The surface this binder covers is a patch of loops and adjoining strands on a cupin domain-containing protein from Actinomycetes. It offers exposed backbone, small hydrophobic side chains and a few polar groups.

Target sequence: MTEPEEPPMSRTVLMDVPLAVPAGTERVQARRISMRPGVASGAHVHNCPVVGSIVAGSVVYQVAGEPARMLGPGDVFVEPAGVPVARFDAQDDGAVFLAYFLLRDGEEPAITGVDG

The starting design, a helical minibinder of 94 residues: MTEEERIEAIFDKLDEKVKALYEEVIRLAEEKGDKKLKRFVRDLYANIKYSRRRARRHIKRGEGDKEDIAKSLLLLYNAAIKILKKKIEELRAN

Computed backbone of the complex, before any changes:
Amino acid sequence: MTEPEEPPMSRTVLMDVPLAVPAGTERVQARRISMRPGVASGAHVHNCPVVGSIVAGSVVYQVAGEPARMLGPGDVFVEPAGVPVARFDAQDDGAVFLAYFLLRDGEEPAITGVDG
Amino acid sequence: MTEEERIEAIFDKLDEKVKALYEEVIRLAEEKGDKKLKRFVRDLYANIKYSRRRARRHIKRGEGDKEDIAKSLLLLYNAAIKILKKKIEELRAN
């Protein structure tokens, strides 16, 4: 009856997905983004791939044509460039998330909003 | 007619409209030599087709709420139509 051996560190895969990036992708810009409670992004498209993680609060996340998902702290997401996002909606506790934009030289993150 | 067949018919009609707008933006962008706009619009069109293919798969497999998935896809189509119409107006004005 010996104590179980604890490793000095542990690693858990949260996501492992294929990611097509535009040719010439050579930069990463990280942003912390805060959304007040109930703020809805509206449908939008990013000019670059975005990888992110929820730090606090929760969002309803929905890629157009896919089932909606509820994301909370520790959850990760990825949006390939040009993938339409129908919803990224902060819930009653708001949301804080980190977003990592994968960019070409001289490129800045841009969102094309698509609400009519 | 089933709900799935009704959804398909709606998006078949929207696909016809998007294709027509897409082709007009491409034609105008070529006349202006605007390579960035051509690439943007091609990518947008490809993403619309991808999203519809994924929506169709989810609906056929019963993965998620069919009405909610269709509504999210409609948001994309409406947005794309608005973008394409705006690009056409801008290209014709200049």

The binder's second and third helices meet the target loop running from Ala64 to Pro67, and the third continues toward Val114 in the target's C-terminal tail. All structures and outcomes here are model-based predictions, and none has been tested experimentally. Each design is made from, and compared with, the best one so far, called the reference.

## Design 1: A55E

We look first at A55E, and the predicted call is reduced binding. Ala55, in helix 2, lies against target Gly65, close enough for a hydrogen bond between the backbones. The variant has no reliable binding pose, plausibly because glutamate cannot fit so tight a space.

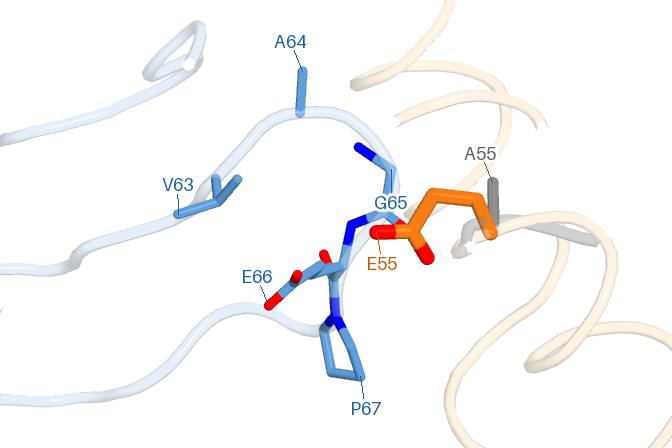
A55E laid onto the reference pose near target Val63 to Pro67, with the old side chain gray, the new one orange and target residues blue. Only one of the repeated predictions is pictured each time, with dashes for its possible hydrogen bonds; the text goes by what most predictions agree on, which may be fewer bonds.

## Design 2: I69P

Incorporating I69P is predicted to reduce affinity. Ile69, in helix 3, rests on target Gly65 and Pro67, whereas the variant cannot be placed with confidence. Proline offers less hydrophobic reach and may distort the helix.

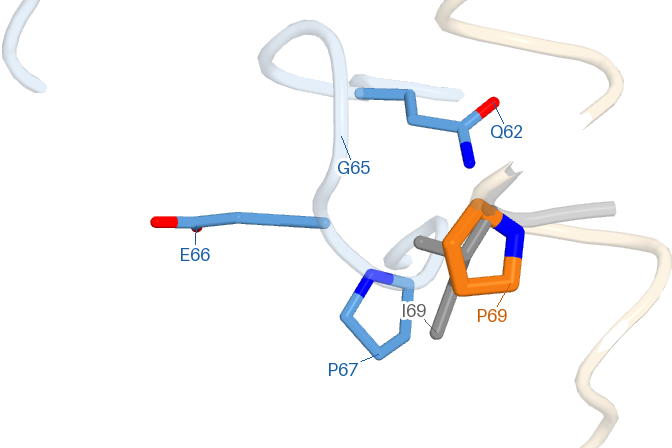
I69P beside target Gln62, Gly65 and Pro67.

## Design 3: R54V+H58L

The R54V+H58L variant's modelled engagement with the target likely fades. In helix 2, Arg54 forms a salt bridge with target Glu66, and His58 lies against Glu66 and Pro67. With both made hydrophobic, the pose is uncertain, perhaps because the target's carboxylate is left without a polar partner.

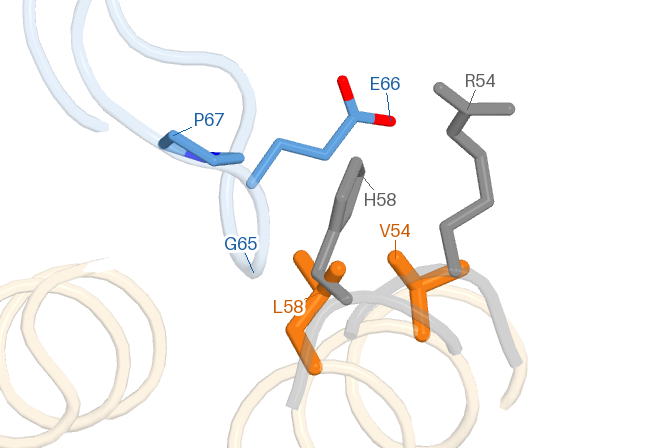
R54V+H58L beside target Gly65, Glu66 and Pro67.

## Design 4: R54N+L73F

For R54N+L73F, computed binding shows a loss relative to the reference. Asparagine cannot replace the salt bridge to target Glu66, and phenylalanine adds bulk where Leu73, in helix 3, meets target Gly65. Either could explain why no convincing complex emerges.

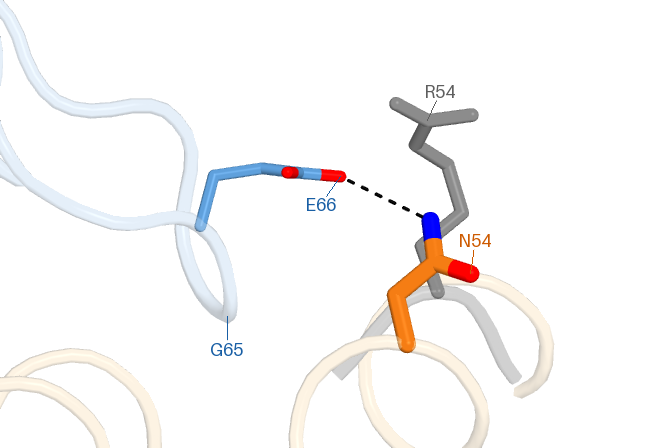
R54N beside target Gly65 and Glu66.

## Design 5: S72D

Next is S72D, where the prediction is weaker binding. Ser72, in helix 3, sits against target Gln62 and hydrogen-bonds to the backbone of target Gly65. The variant's placement is unresolved. Aspartate lacks serine's donor hydroxyl and may bring its charge too near target Glu66.

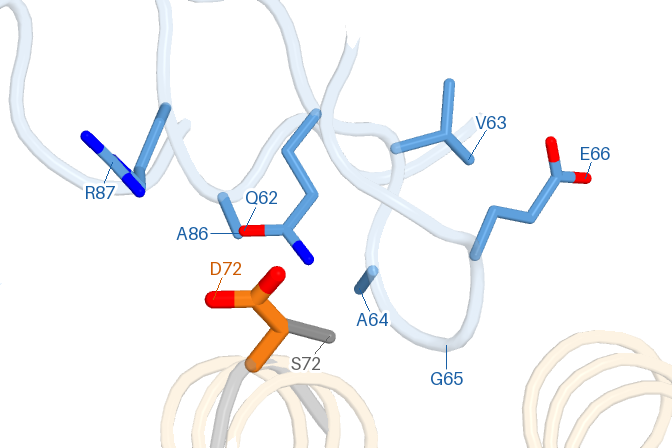
S72D laid onto the reference pose, with target Gln62, Gly65, Glu66 and Arg87.

## Design 6: R54Y+L75Y

Introducing R54Y+L75Y is expected to lower affinity. Tyrosine removes the charge that pairs with target Glu66, and a second ring replaces Leu75, a helix 3 residue that only grazes target Ala43 and Ala86. No dependable pose results, and the two effects cannot be separated.

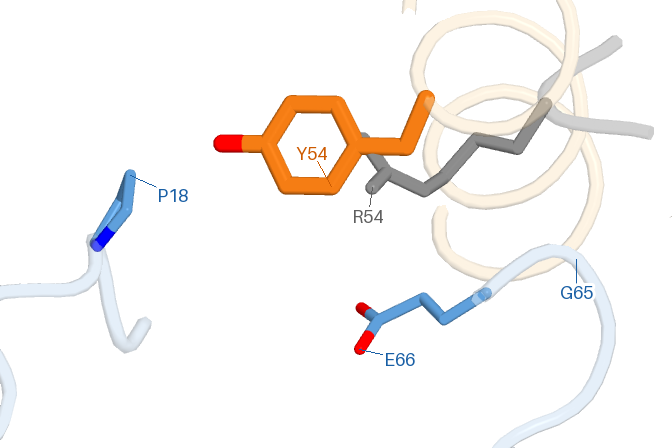
R54Y with target Pro18, Gly65 and Glu66.

## Design 7: S72Y

With S72Y, predicted engagement likely weakens. Serine fits closely against target Gln62 and Gly65, while the tyrosine variant finds no clear seat. Tyrosine keeps a hydroxyl, but probably holds it too far out to make the same backbone hydrogen bond.

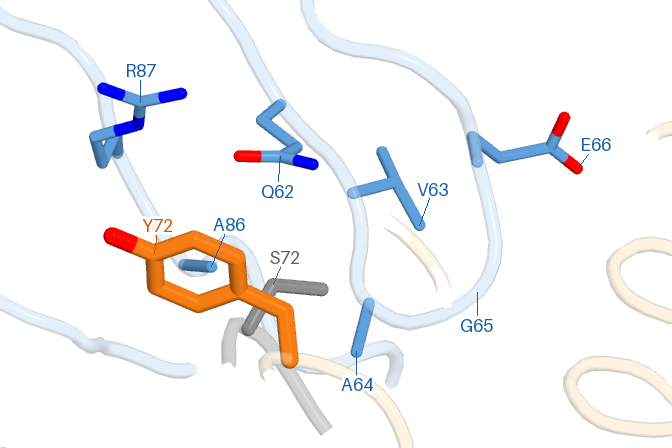
S72Y among target Gln62, Gly65, Ala86 and Arg87.

## Design 8: S72Q+L75F

Predicted binding for S72Q+L75F falls below that of the reference. Both side chains grow, one facing target Gln62 and Gly65 and the other target Ala43 and Ala86, and the complex is poorly defined. Crowding at binder position 72 would fit all the replacements there, though phenylalanine may contribute.

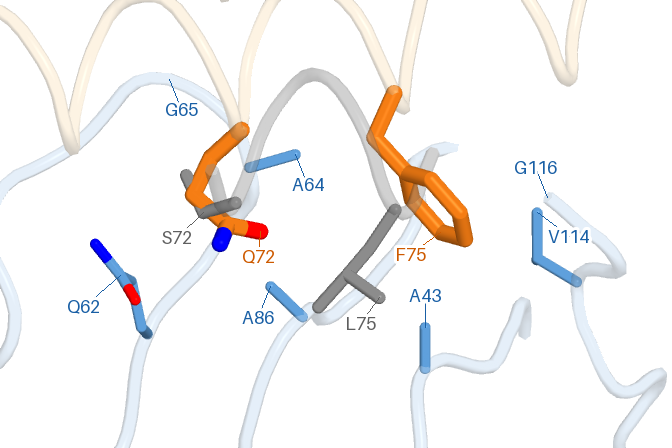
S72Q+L75F with target Ala43, Gln62, Gly65 and Ala86.

## Design 9: A79L

We turn to A79L, and the predicted call is enhanced binding. Ala79, in helix 3, contacts only target Val114. Leucine keeps that contact and reaches target Ala43, His44 and Gly113, apparently filling a hollow beside the tail with hydrophobic surface. Elsewhere, binder Ser51 gains a hydrogen bond to the backbone of target Ala64, and binder His58 gains one to target Glu66. This design replaces the start as the reference.

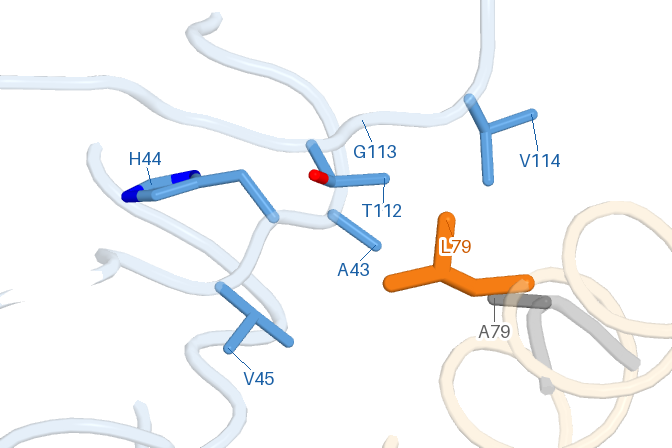
A79L with target Ala43 to Val45 and Thr112 to Val114.

## Design 10: H58K

Incorporating H58K is predicted to cost affinity. His58 hydrogen-bonds to target Glu66 and rests against both it and Pro67. Lysine makes a salt bridge to Glu66 but loses the packing, and the binder adopts a different pose. The ring's shape seems more useful here than added charge.

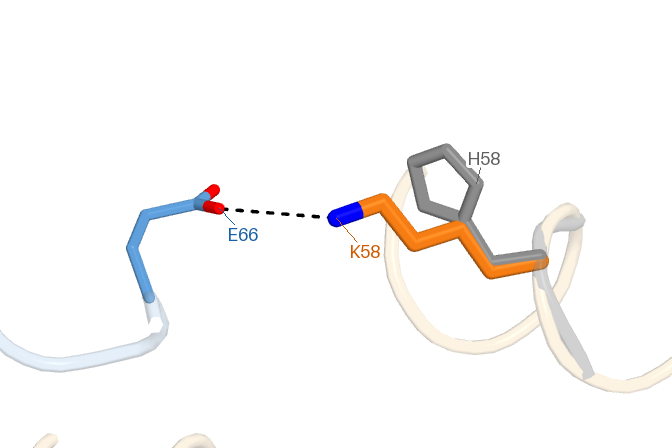
H58K near target Glu66, with the reference binder laid onto the variant's pose.

## Design 11: R54L+I69V

The R54L+I69V variant's computed hold on the target likely loosens. Leu54 still touches target Glu66 but cannot form the salt bridge, and the shorter Val69 keeps target Gly65 while losing Pro67. Binder His58 also loses its hydrogen bond to Glu66. A new contact between binder Asn47 and target Gly82 apparently does not compensate.

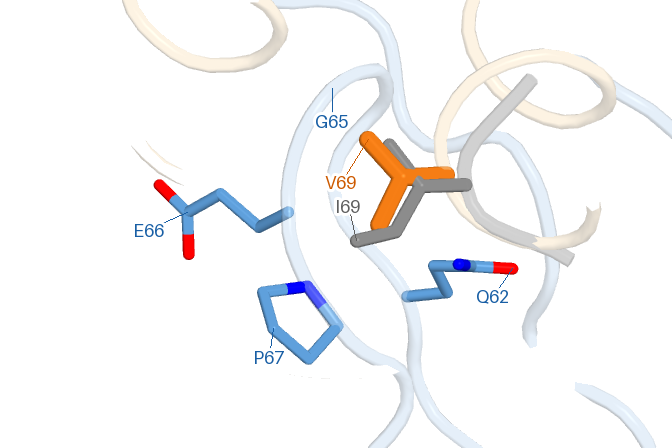
I69V beside target Gln62, Gly65 and Pro67.

## Design 12: A55N

For A55N, modelled binding is a loss against the reference. Asparagine hydrogen-bonds to the backbone of target Gly65 but gives up alanine's close packing, and the binder shifts. Its Arg39, Phe40 and Leu44 now touch target Arg104, Val45 and Pro84, respectively, while its Asn47 leaves Pro84 and its Ser51 and His58 lose their hydrogen bonds. Like glutamate, asparagine is probably too large here.

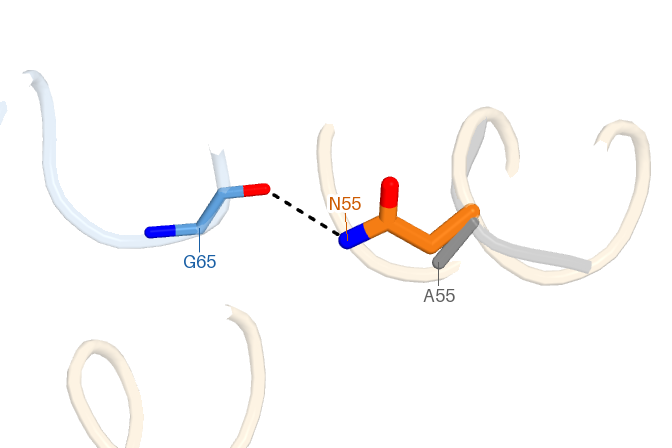
A55N near target Gly65, with the reference binder laid onto the variant's pose.

## Design 13: K82H

Consider K82H, for which the prediction is essentially unchanged binding. Lys82, in helix 3, only brushes target Val114 and Asp115. Histidine settles against Val114 and hydrogen-bonds to its backbone, but binder Arg54 loses its packing against target Glu66. The changes may offset each other, and the reference keeps lysine.

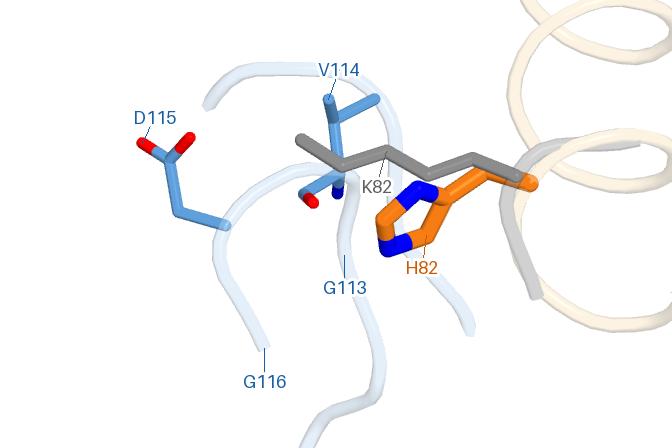
K82H beside target Gly113 to Gly116.

## Design 14: L79I

Introducing L79I is expected to reduce affinity. Isoleucine retains target Ala43 and Val114 but loses His44 and Gly113, although binder Asn47 picks up target Gly82. The two side chains are isomers, so shape is the likely cause: leucine branches farther from the backbone and seems to fill the hollow better.

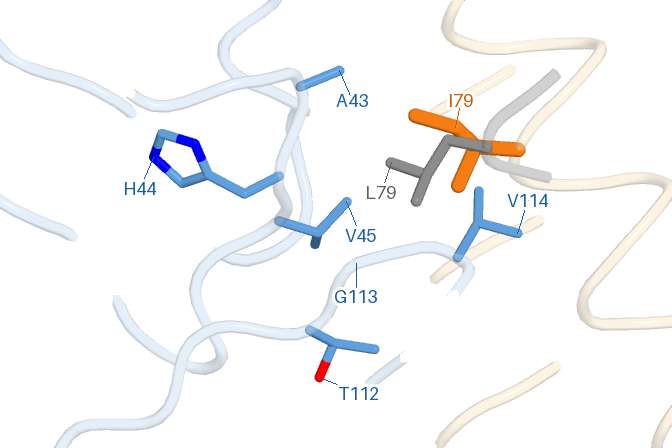
L79I with target Ala43, His44, Gly113 and Val114.

## Design 15: D68N+I83V

The D68N+I83V variant's predicted engagement likely intensifies. In helix 3, Asn68 keeps aspartate's hydrogen bond to target Gln62 but loses a salt bridge to target Arg87. Val83 only skims target Thr112, against which isoleucine packs. These contacts do not explain the gain. Both mutations pass into the reference.

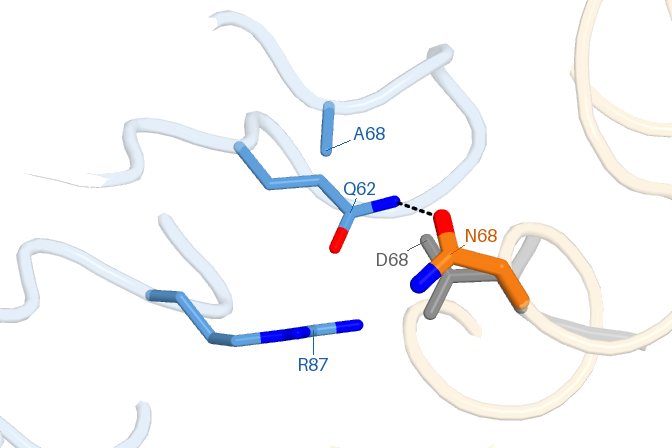
D68N with target Gln62, Ala68 and Arg87.

## Design 16: H58A+L75E

Computed binding for H58A+L75E shows a large loss relative to the reference. Alanine removes the ring that engages target Glu66 and Pro67, while glutamate puts a charge near the target's nonpolar Ala43 and Ala86. No trustworthy pose remains, and either mutation or both could be responsible.

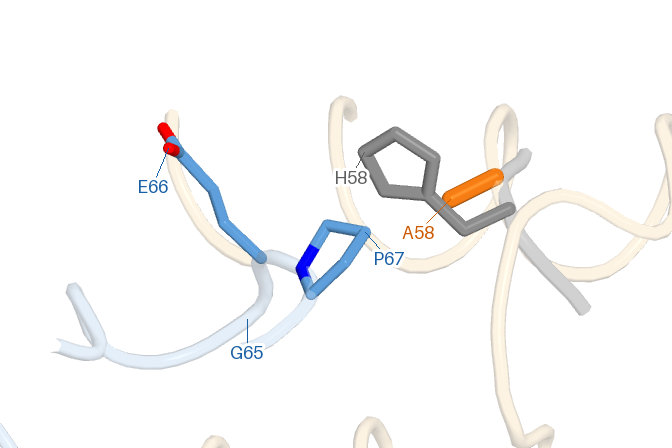
H58A beside target Gly65, Glu66 and Pro67.

## Design 17: L75I

Now take L75I, where the predicted call is reduced binding. Leucine lightly touches target Ala43 and Ala86. Isoleucine sits more firmly on Ala86, but binder Leu79, one helical turn away, loses target His44. A local gain may thus come at the expense of a more useful neighbouring contact.

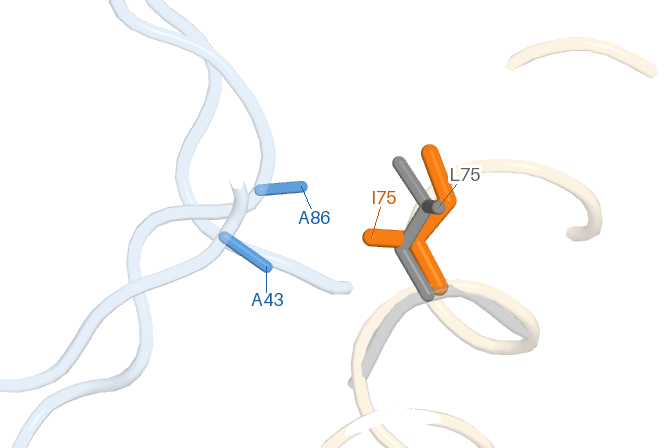
L75I beside target Ala43 and Ala86.

## Design 18: L76G+K86R

Incorporating L76G+K86R is predicted to boost affinity greatly. In helix 3, Leu76 presses on target Ala64 and Pro84, which glycine hardly reaches. Lys86 has no steady target contact, whereas arginine grazes target Thr112, Gly113, Asp115 and Gly116.

Helix 2 changes too: binder Phe40 gains target Val45, and binder Asn47 trades packing against target Pro84 for Gly82 and Val83. Removing leucine may let that helix settle better, and arginine may suit the acidic end of the tail, but neither mutation is tested alone. Both enter the reference.

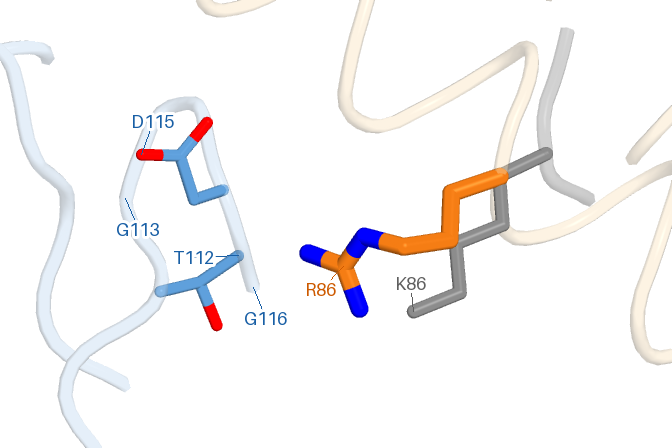
K86R with target Thr112, Gly113, Asp115 and Gly116.

## Design 19: G64E+L73R

With G64E+L73R, modelled engagement likely fades sharply. In a binder loop, Glu64 rests on target Pro67, which glycine only brushes, and Arg73 meets target Gly65 as leucine does. Binder Ile48 gains target Pro84, and binder Arg54 hydrogen-bonds to the backbone of target Ala64. However, binder Ser51 loses both its hydrogen bond and its packing with Ala64, and binder Ala55 loses its packing against Gly65. The larger, charged side chains may disturb the close fit around this target loop.

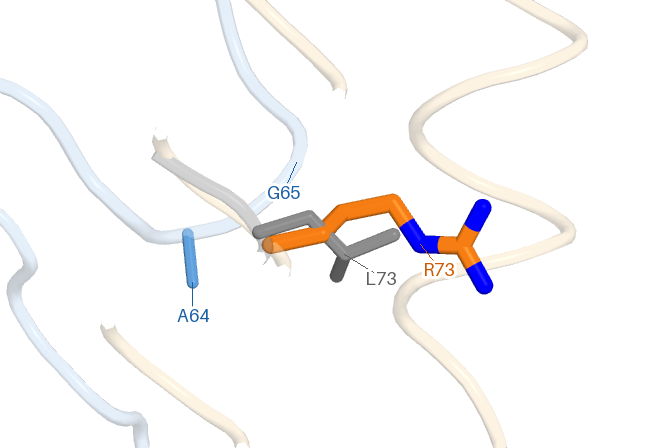
L73R beside target Ala64 and Gly65.

## What this target wants

The best design overall is design 18, which carries D68N+L76G+A79L+I83V+K86R and is predicted to bind far better than the start.

Its sequence: MTEEERIEAIFDKLDEKVKALYEEVIRLAEEKGDKKLKRFVRDLYANIKYSRRRARRHIKRGEGDKENIAKSLLLGYNLAIKVLKRKIEELRAN

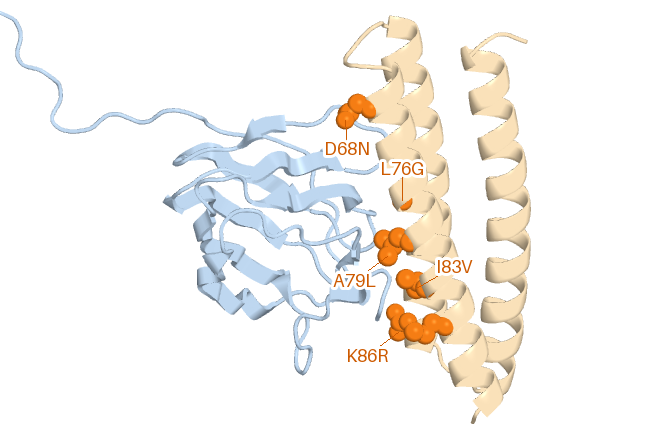
The final complex, with the target pale blue, the binder pale orange and side chains that differ from the start as orange spheres.

The predictions favor a close fit around the target's Ala64 to Pro67 loop. Small binder residues, Ser51, Ala55 and Ser72, hydrogen-bond to its backbone, while aliphatic Ile69 and Leu73 cover target Gly65. Binder Arg54 and His58 give target Glu66 a positive charge and a hydrogen-bonding ring. Nearby, binder Asn47 bonds to the backbone of target Gly82, and binder Asn68 to target Gln62.

Between the target's Ala43 to Val45 segment and its tail, the predictions favor leucine at binder position 79 over alanine or isoleucine, the only gain traced to a single mutation. Binder Asn68 with Val83, and Gly76 with Arg86, are supported only as pairs.

The binder changes they disfavor are larger side chains at 55 or 72, proline at 69, lysine at 58 and isoleucine at 75. Replacing Arg54 or putting charge at 73 or 75 also looks unfavorable, though that evidence comes only from combined mutations.